User: How does this 63-residue minibinder sit on its target, a DUF402 domain-containing protein from Sulfoacidibacillus?

Target: MERELCWRIRSIKYDGSFHRLWTCAYPLQTQQEEQRGDALTFAMWIPAGEKVLEPTGVTWDSPYDVIACFYSSKFYQVMILLKEGKTEYYCNSCTPPEIDITQREVRFVDLDLDLLVDATGTMRVVDQSEFLRNAVEYAYPEEIMLRVQEDLGELQQMAQGRKGVFSINRSEWRRKNLRLSDDADQ

Starting binder: MDPLSALLMVIAFAFTLLLQQIQYGPDGDPEERVEEAVETFEELVEDALEVYERVAERRRRRR

Co-folded model of the target and the binder:
């Protein structure tokens, strides 16, 4: 019954090819998070154990609960990794999401560049070489280059200052998950 | 955007990544952090130039 309300999250590479599919995610209410001054547009819960599909045909199970956060006006999205005893963040540079209500699918274009934030708040930008090579190879539009650069800087500032989604603790997310499961039938 | 313009934007972006790595990198020896950031920047610029030369050569051959 709950799976009938399940959404898919699909990332696409810049050339239009399939990148990754999170096969089942559930919308979360985020009105209180907006009141914290976060630009967050919506979030989705990916339960531990749900399958993720790679373009090679490989599948894997999400090993922990993940909160996928999306921003209609930003060139990033944030995966909050609710691991055993710690919270970490995997942030993707990407286009703003497209929401397909008919197909129950959120789609975005992955732009290669990622920010990792560990449980102590230590940050690392990864895949810079892939992003920059692709930018030259495919001559990325100027707007994409400027927005990815600006928004990555903003994202790092938010993470360092523990602002926005980086200020929301694990028990707050767990309470939302319990409420959503109880309310899914109503 | 033409390949030369893309290369120039990429070099500017790589420099921004250098500054961010220095600003936000792990606590530790400041000289070592700067050295690592400069090495990363140089590698990124070299990679970008290599791609640019391939793209520019392909465009010359198509004319």
């Amino acid at each position: 019954m709950e799976r009938e309300l399940c959404w898919r999250i699909r990332s696409i590479k810049y050339d239009g090819s399939f990148h990754r599919l999170w096969t089942c995610a559930y919308p979360l209410q985020t009105q209180q998070e907006e009141q914290r001054g976060d630009a967050l547009t919506f979030a989705m819960w990916i339960p531990a154990g749900e399958k993720v599909l790679e373009p090679t045909g490989v599948t894997w199970d999400s090993p922990y609960d993940v909160i996928a956060c999306f921003y209609s006006s930003k060139f990033y999205q944030v995966m909050i990794l609710l691991k055993e005893g710690k919270t970490e963040y995997y942030c993707n540079s990407c286009t703003p999401p497209e929401i397909d209500i008919t197909q129950r699918e959120v789609r975005f274009v992955d732009l290669d560049l990622d920010l990792l934030v560990d449980a102590t708040g230590t940050m690392r930008v990864v895949d810079q070489s892939e992003f920059l090579r692709n930018a030259v190879e495919y001559a990325y539009p100027e707007e994409i280059m400027l927005r990815v650069q600006e928004d990555l800087g903003e994202l790092q500032q938010m993470a360092q200052g523990r602002k926005g989604v980086f200020s929301i603790n694990r028990s707050e997310w767990r309470r939302k998950n319990l409420r959503l499961s109880d309310d899914a039938d109503q | 955007m033409d390949p030369l313009s893309a290369l120039l934007m990429v070099i500017a972006f790589a420099f921004t990544l250098l500054l961010q790595q220095i600003q936000y990198g792990p606590d530790g020896d400041p000289e070592e952090r700067v050295e690592e950031a400069v090495e990363t920047f140089e590698e990124l610029v070299e990679d970008a130039l290599e791609v640019y030369e391939r793209v520019a050569e392909r465009r010359r051959r198509r004319r």

Reply: It lies across a mostly helical patch. Its first helix brings M9, V10 and F13 against nonpolar target residues, including L132, V136 and M145, then runs past a series of target glutamines. Its second helix follows the target from Q128 to E137. Every residue numbered above 100 here is the target's, and the rest are the binder's. All structures and binding effects are computed predictions, not measurements.

User: L44, in the second helix, rests against Q128, S129 and L132. Is L44N expected to increase affinity?

Reply: Yes, an increase is expected. N44 keeps touching L132 and forms a hydrogen bond with Q128. A small amide probably suits this partly polar spot better than leucine. This design becomes the current lead.

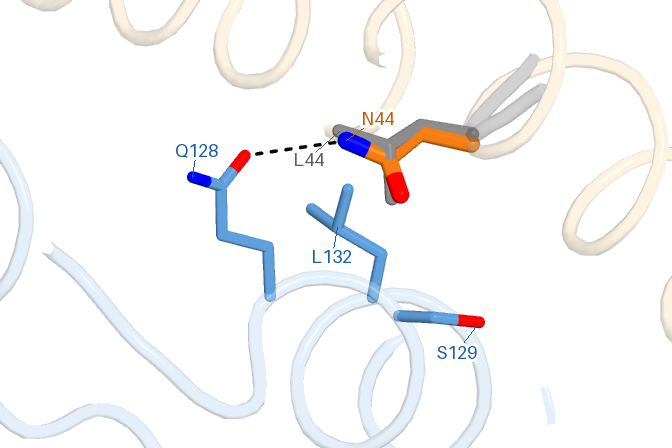
L44N beside Q128, S129 and L132, with the old side chain gray, the new one orange and target residues blue. Here and below, any dashes link polar atoms that lie close in one sampled model; some don't hold up in repeat predictions, and the text doesn't count them.

User: V10, in the first helix, touches L132 and V136, while V51, in the second, touches R133, V136 and E137. Is V10A with V51Q harmful or helpful?

Reply: Helpful, by prediction. A10 only grazes the target and F13 loses L132, but Q51 keeps valine's contacts and adds a hydrogen bond to E137. Glutamine plausibly suits those charged neighbors, though neither mutation can be credited alone. Both join the current lead.

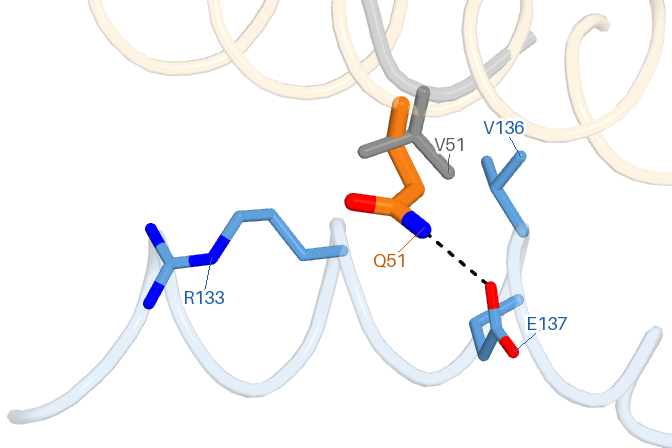
V51Q with the target's R133, V136 and E137.

User: F13, in the first helix, nestles among L113, F131, M145, V148 and Q149. Does F13H weaken or strengthen the association?

Reply: It is predicted to weaken it. H13 keeps the other contacts but loses L113. The smaller, more polar ring probably fills this greasy pocket less well, so F13 stays.

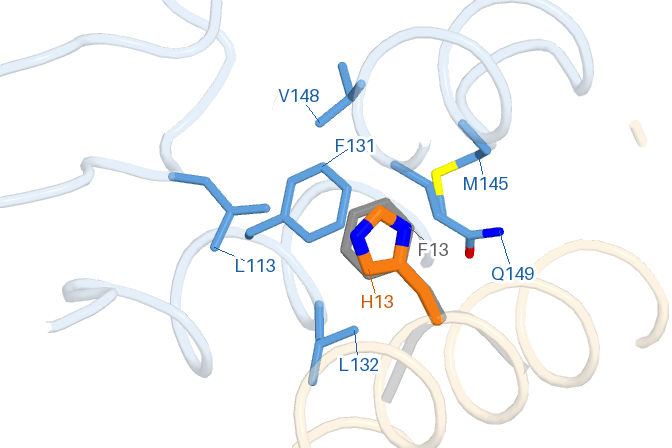
F13H among the target's L113, F131, M145, V148 and Q149.

User: Y24 ends the first helix against M123, Q156, Q157 and Q160, and V55, in the second, brushes V136 and E137. If the binder carried Y24E and V55M, would binding get stronger?

Reply: No, it is expected to weaken greatly. The model cannot place this binder reliably, so there are no new contacts to interpret. Losing tyrosine's broad ring may matter, but V55M could contribute too. Neither is kept.

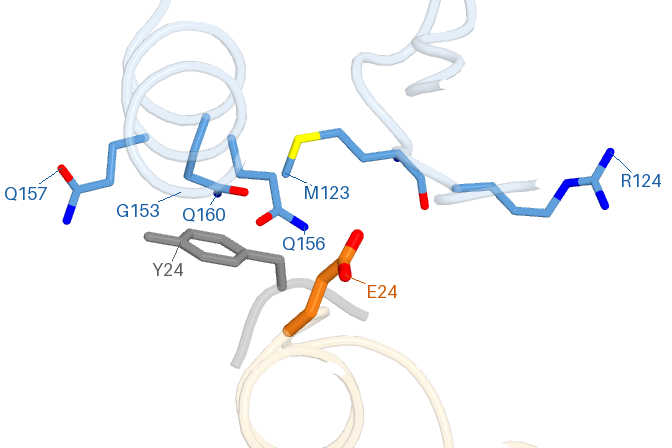
Y24E near the target's M123, Q156, Q157 and Q160.

User: F13 occupies its pocket, and T16, a turn along, hydrogen-bonds to Q149. Is F13Y with T16L expected to increase affinity?

Reply: No, a decrease is expected. Y13 keeps the pocket contacts and bonds to the backbone of Q149. However, L16 merely touches Q149, and the binder's Q20 loses its hydrogen bond to Q156. The lost bonds may outweigh the new one, or the pocket may disfavor a hydroxyl. Both mutations are dropped.

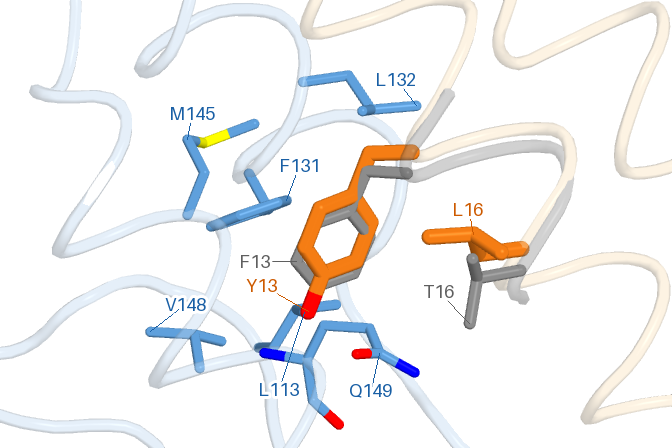
F13Y and T16L with the target's L113, F131, M145 and Q149.

User: Q20, in the first helix, leans on Q156 and hydrogen-bonds to it. Is Q20E harmful or helpful?

Reply: Neither, according to the prediction. E20 preserves both interactions, presumably because glutamate has the same reach and can still accept a hydrogen bond. The current lead keeps Q20.

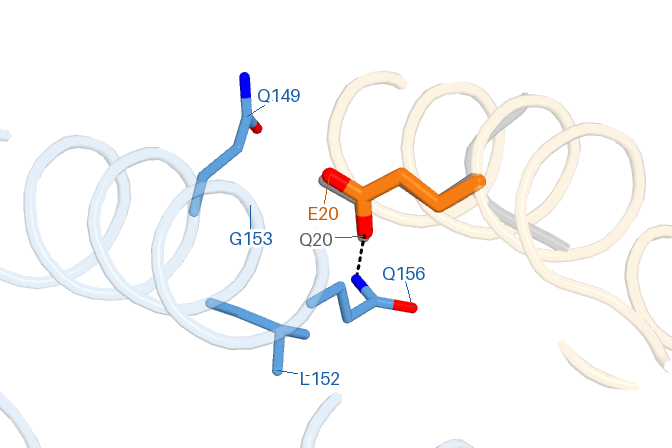
Q20E beside the target's Q149, L152, G153 and Q156.

User: F13 reaches L113 and V148 in its pocket, and Y24 spans M123 and the nearby glutamines. Does F13L with Y24R weaken or strengthen the association?

Reply: It weakens it sharply in the model. L13 touches F131, L132 and Q149 but misses L113, M145 and V148, while R24 only skims M123. The hydrogen bonds from T16 and Q20 also disappear. Removing both rings seems to loosen the helix's hold, though their shares are unclear. Neither mutation is kept.

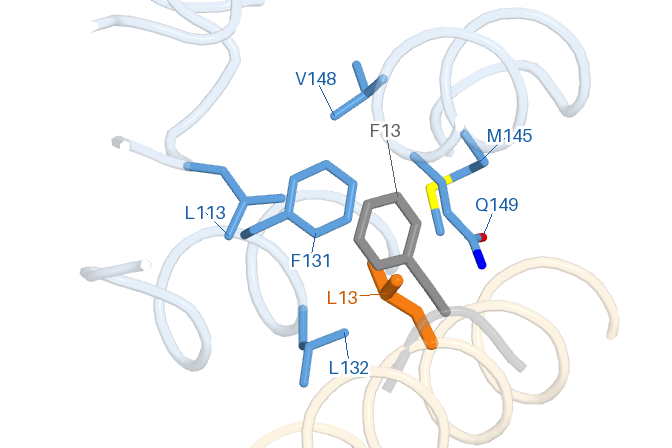
F13L with the target's L113, F131, L132, M145, V148 and Q149.

User: Y24 covers M123, Q156, Q157 and Q160. If the binder carried Y24Q alone, would binding get stronger?

Reply: No, a large loss is predicted. Q24 hydrogen-bonds to Q156 but gives up the ring's packing, and farther back T16 loses its bond to Q149. One polar link apparently cannot replace a broad, flat surface, so Y24 stays.

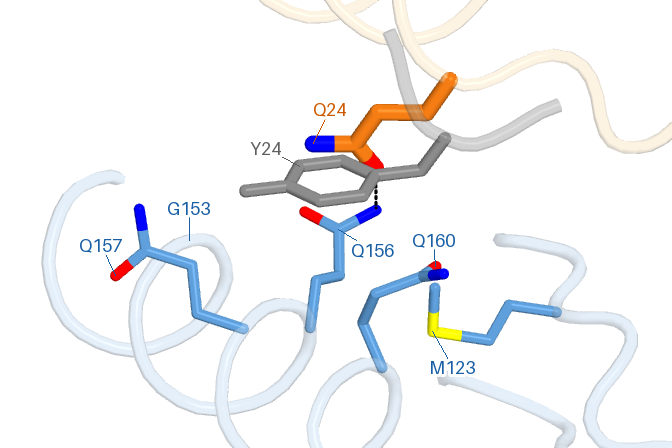
Y24Q with the target's M123, Q156, Q157 and Q160.

User: In the current lead, D47 on the second helix has a hydrogen bond to S129 and a salt bridge to R133. Is D47E expected to increase affinity?

Reply: No, little change is expected. E47 keeps the salt bridge and touches S129 without bonding to it, which suggests that bond is dispensable. The mutation is not adopted.

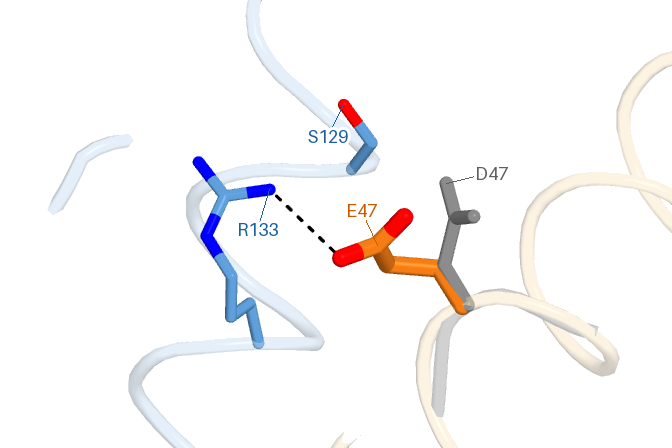
D47E beside the target's S129 and R133.

User: Q20 hydrogen-bonds to Q156, and N44 to Q128. Is Q20D with N44E harmful or helpful?

Reply: Very harmful, the model suggests. D20 still touches Q156, and E44 touches Q128 and L132, but both hydrogen bonds vanish, and Y24 loses Q157. Aspartate may be too short at position 20, and glutamate may be poorly placed so near nonpolar L132. Their effects cannot be separated, and both are dropped.

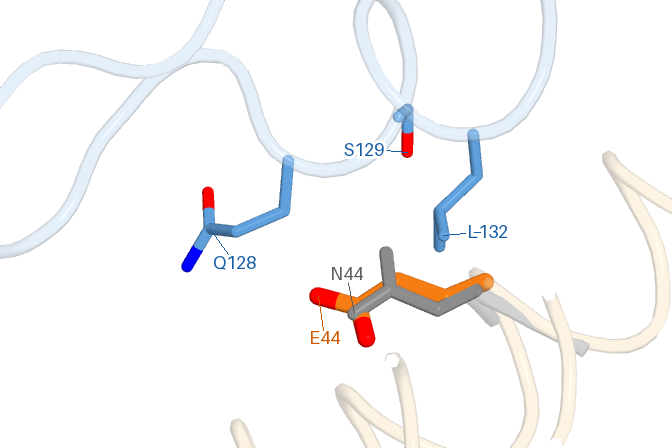
N44E beside the target's Q128, S129 and L132.

User: L17, in the first helix, lies against Q128. Q51 contacts R133 and V136 and bonds to E137. Does L17N with Q51E weaken or strengthen the association?

Reply: It is predicted to weaken it greatly, and the binder shifts position. N17 moves to R124 and V125, bonding to the V125 backbone, while E51 leaves E137 for a salt bridge with R133. The binder's A6 and M9 lose A139 and E142, respectively. Repulsion between E51 and E137 could drive the shift, as could losing leucine's packing. The current lead stands.

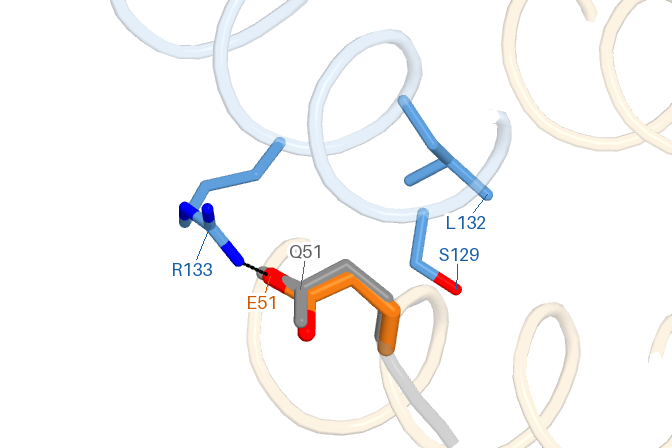
Q51E near the target's S129, L132 and R133, with the old binder overlaid on the new pose.

User: A48, in the second helix, makes only faint contact with V136. If the binder carried A48W, would binding get stronger?

Reply: No, it is expected to be far weaker. No dependable binding arrangement emerges, so the reason is conjecture: tryptophan may be too bulky for the gap. It is not kept.

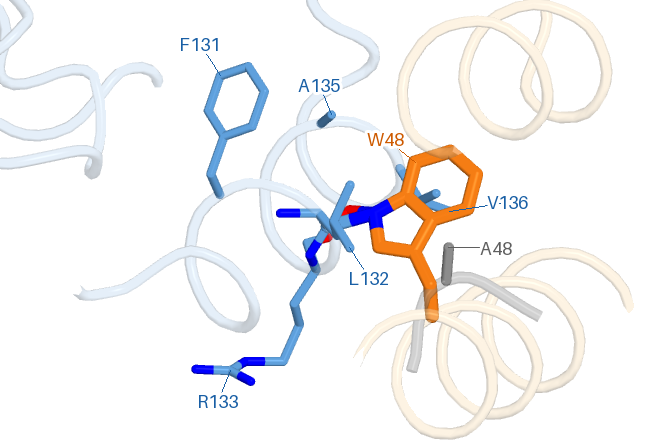
A48W near the target's L132, R133, A135 and V136.

User: F13 sits in its pocket and Q20 bonds to Q156. Is F13H with Q20L expected to increase affinity?

Reply: No, a decrease is expected. H13 misses L113 and V148, while L20 trades Q156 for contact with L152 and G153. F13H is already unfavorable alone, so leucine evidently fails to rescue it, and its own effect is uncertain. Both are dropped.

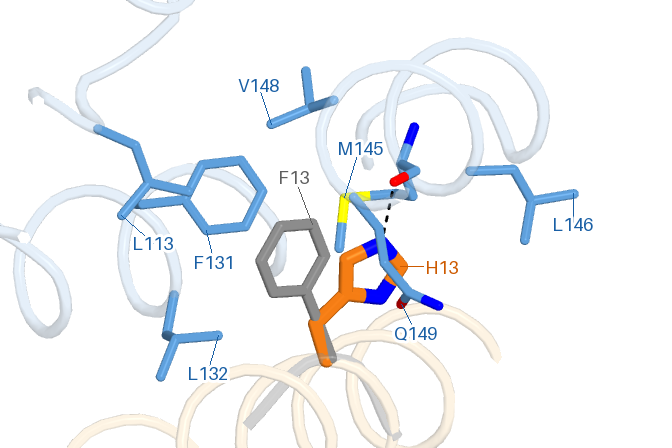
F13H with the target's L113, F131, M145, V148 and Q149.

User: P26, in the loop between the helices, touches T122, and A48 grazes V136. Is P26Q with A48W harmful or helpful?

Reply: Strongly harmful, by prediction, and the binder's placement is too uncertain to read. A48W does this by itself, so the result says little about P26Q. Neither is carried forward.

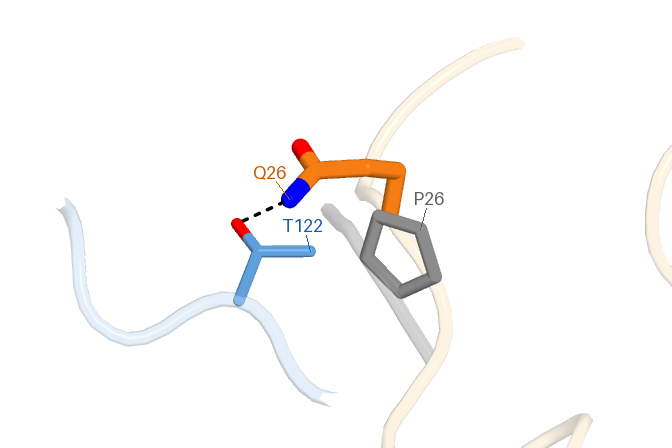
P26Q beside the target's T122.

User: D47 bonds to S129 and pairs with R133, while A48 is just within reach of V136. Does D47A with A48I weaken or strengthen the association?

Reply: It is predicted to strengthen it. A47 simply rests against R133, and the binder's E50 takes over the salt bridge. I48 meets L132, which F13 also regains. A medium-sized nonpolar side chain may fill space that tryptophan overcrowds, although the gain belongs to the pair. Both enter the current lead.

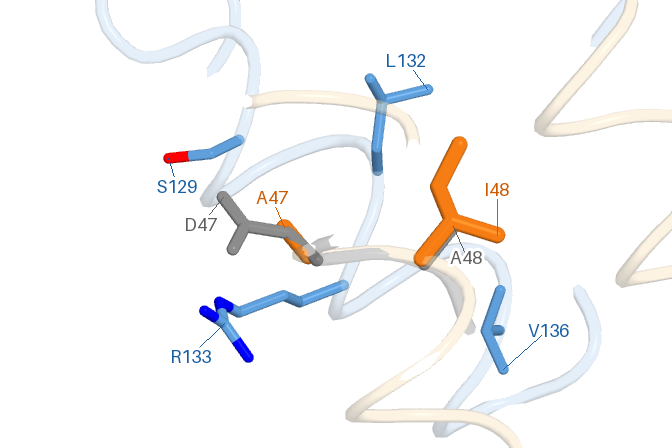
D47A and A48I with the target's S129, L132, R133 and V136.

User: In the first helix, A10 lightly touches L132, V136 and M145, and A14 brushes L132. If the binder carried A10L and A14I, would binding get stronger?

Reply: No, the model has it weakening substantially. L10 reaches M145 and I14 reaches L132, but F13 loses L132, M1 loses P141 and A6 loses A139. The added bulk may prop the helix away from the target. Both alanines stay.

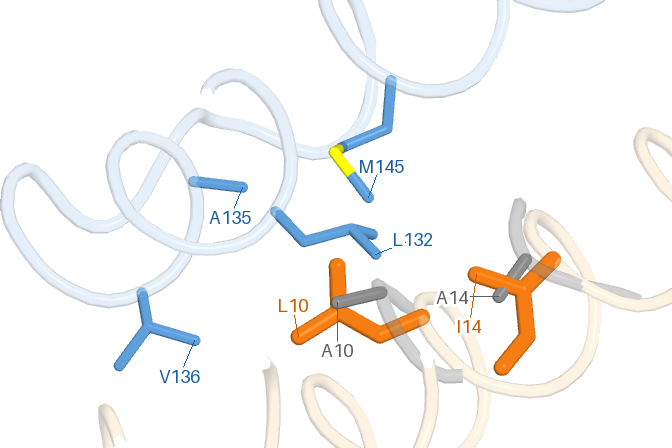
A10L and A14I with the target's L132, A135, V136 and M145.

User: F13 now touches L132 along with the rest of its pocket, and Y52, in the second helix, skims V136. Is F13M with Y52M expected to increase affinity?

Reply: No, a decrease is expected. M52 makes fuller contact with V136, but M13 falls short of L113 and V148. A flexible chain probably fills the pocket less well than a phenyl ring, though Y52M may share responsibility. Neither is kept.

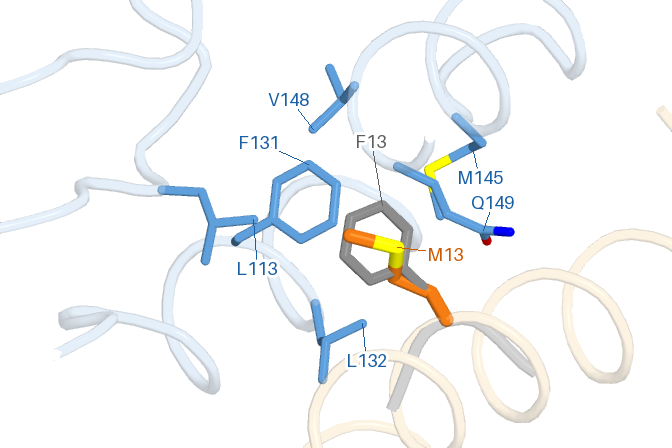
F13M among the target's L113, F131, L132, M145, V148 and Q149.

User: M1, at the binder's tip, lies against P141 and E142. Is M1V harmful or helpful?

Reply: Neither, as modelled. V1 touches A139 instead, while M9 gains E142 and loses L146. These exchanges at the edge of the interface seem to balance, and M1 stays.

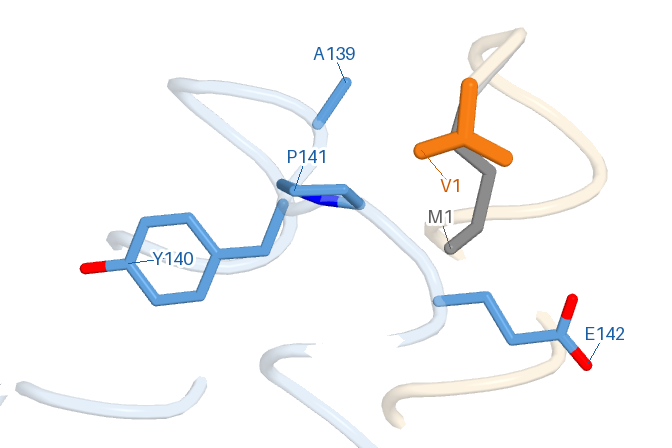
M1V beside the target's A139, Y140, P141 and E142.

User: Which design is best overall?

Reply: The one carrying V10A, L44N, D47A, A48I and V51Q. It is predicted to bind far better than the starting design, with a confidently modelled interface.

Final binder: MDPLSALLMAIAFAFTLLLQQIQYGPDGDPEERVEEAVETFEENVEAILEQYERVAERRRRRR

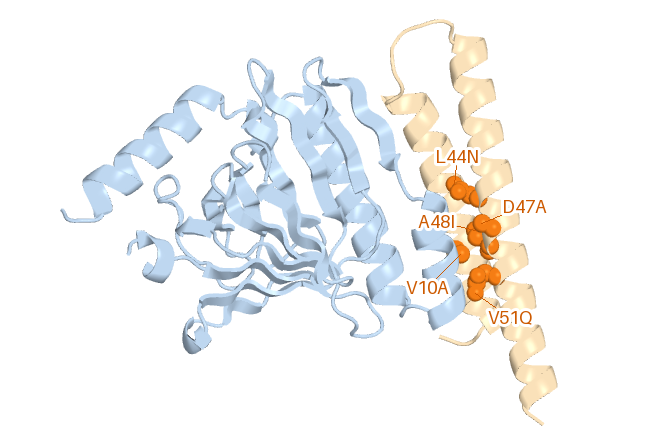
The final complex, with the target pale blue, the binder pale orange and the side chains that differ from the start as orange spheres.

User: What does this target want from a binder?

Reply: The predictions favor two aromatic anchors on the first helix: F13 in the pocket lined by L113, F131, L132, M145 and V148, and Y24 across M123, Q156, Q157 and Q160. Every design replacing either fares worse, although only F13H and Y24Q test them alone. Between them, the model favors keeping the hydrogen bonds from T16 to Q149 and from position 20 to Q156, where glutamine and glutamate serve about equally.

On the second helix, the predictions favor neutral amides at 44 and 51, bonding to Q128 and E137, and isoleucine at 48 against L132, paired with alanine at 47. Position 47 appears not to need an acid when E50 pairs with R133, and position 1 tolerates valine.

They disfavor tryptophan at 48 and enlarging 10 and 14 together. Acids at 44 or 51 and aspartate at 20 also look risky, though each appears only alongside another mutation. Above all, the predictions argue against trading an anchor's packing for a new hydrogen bond.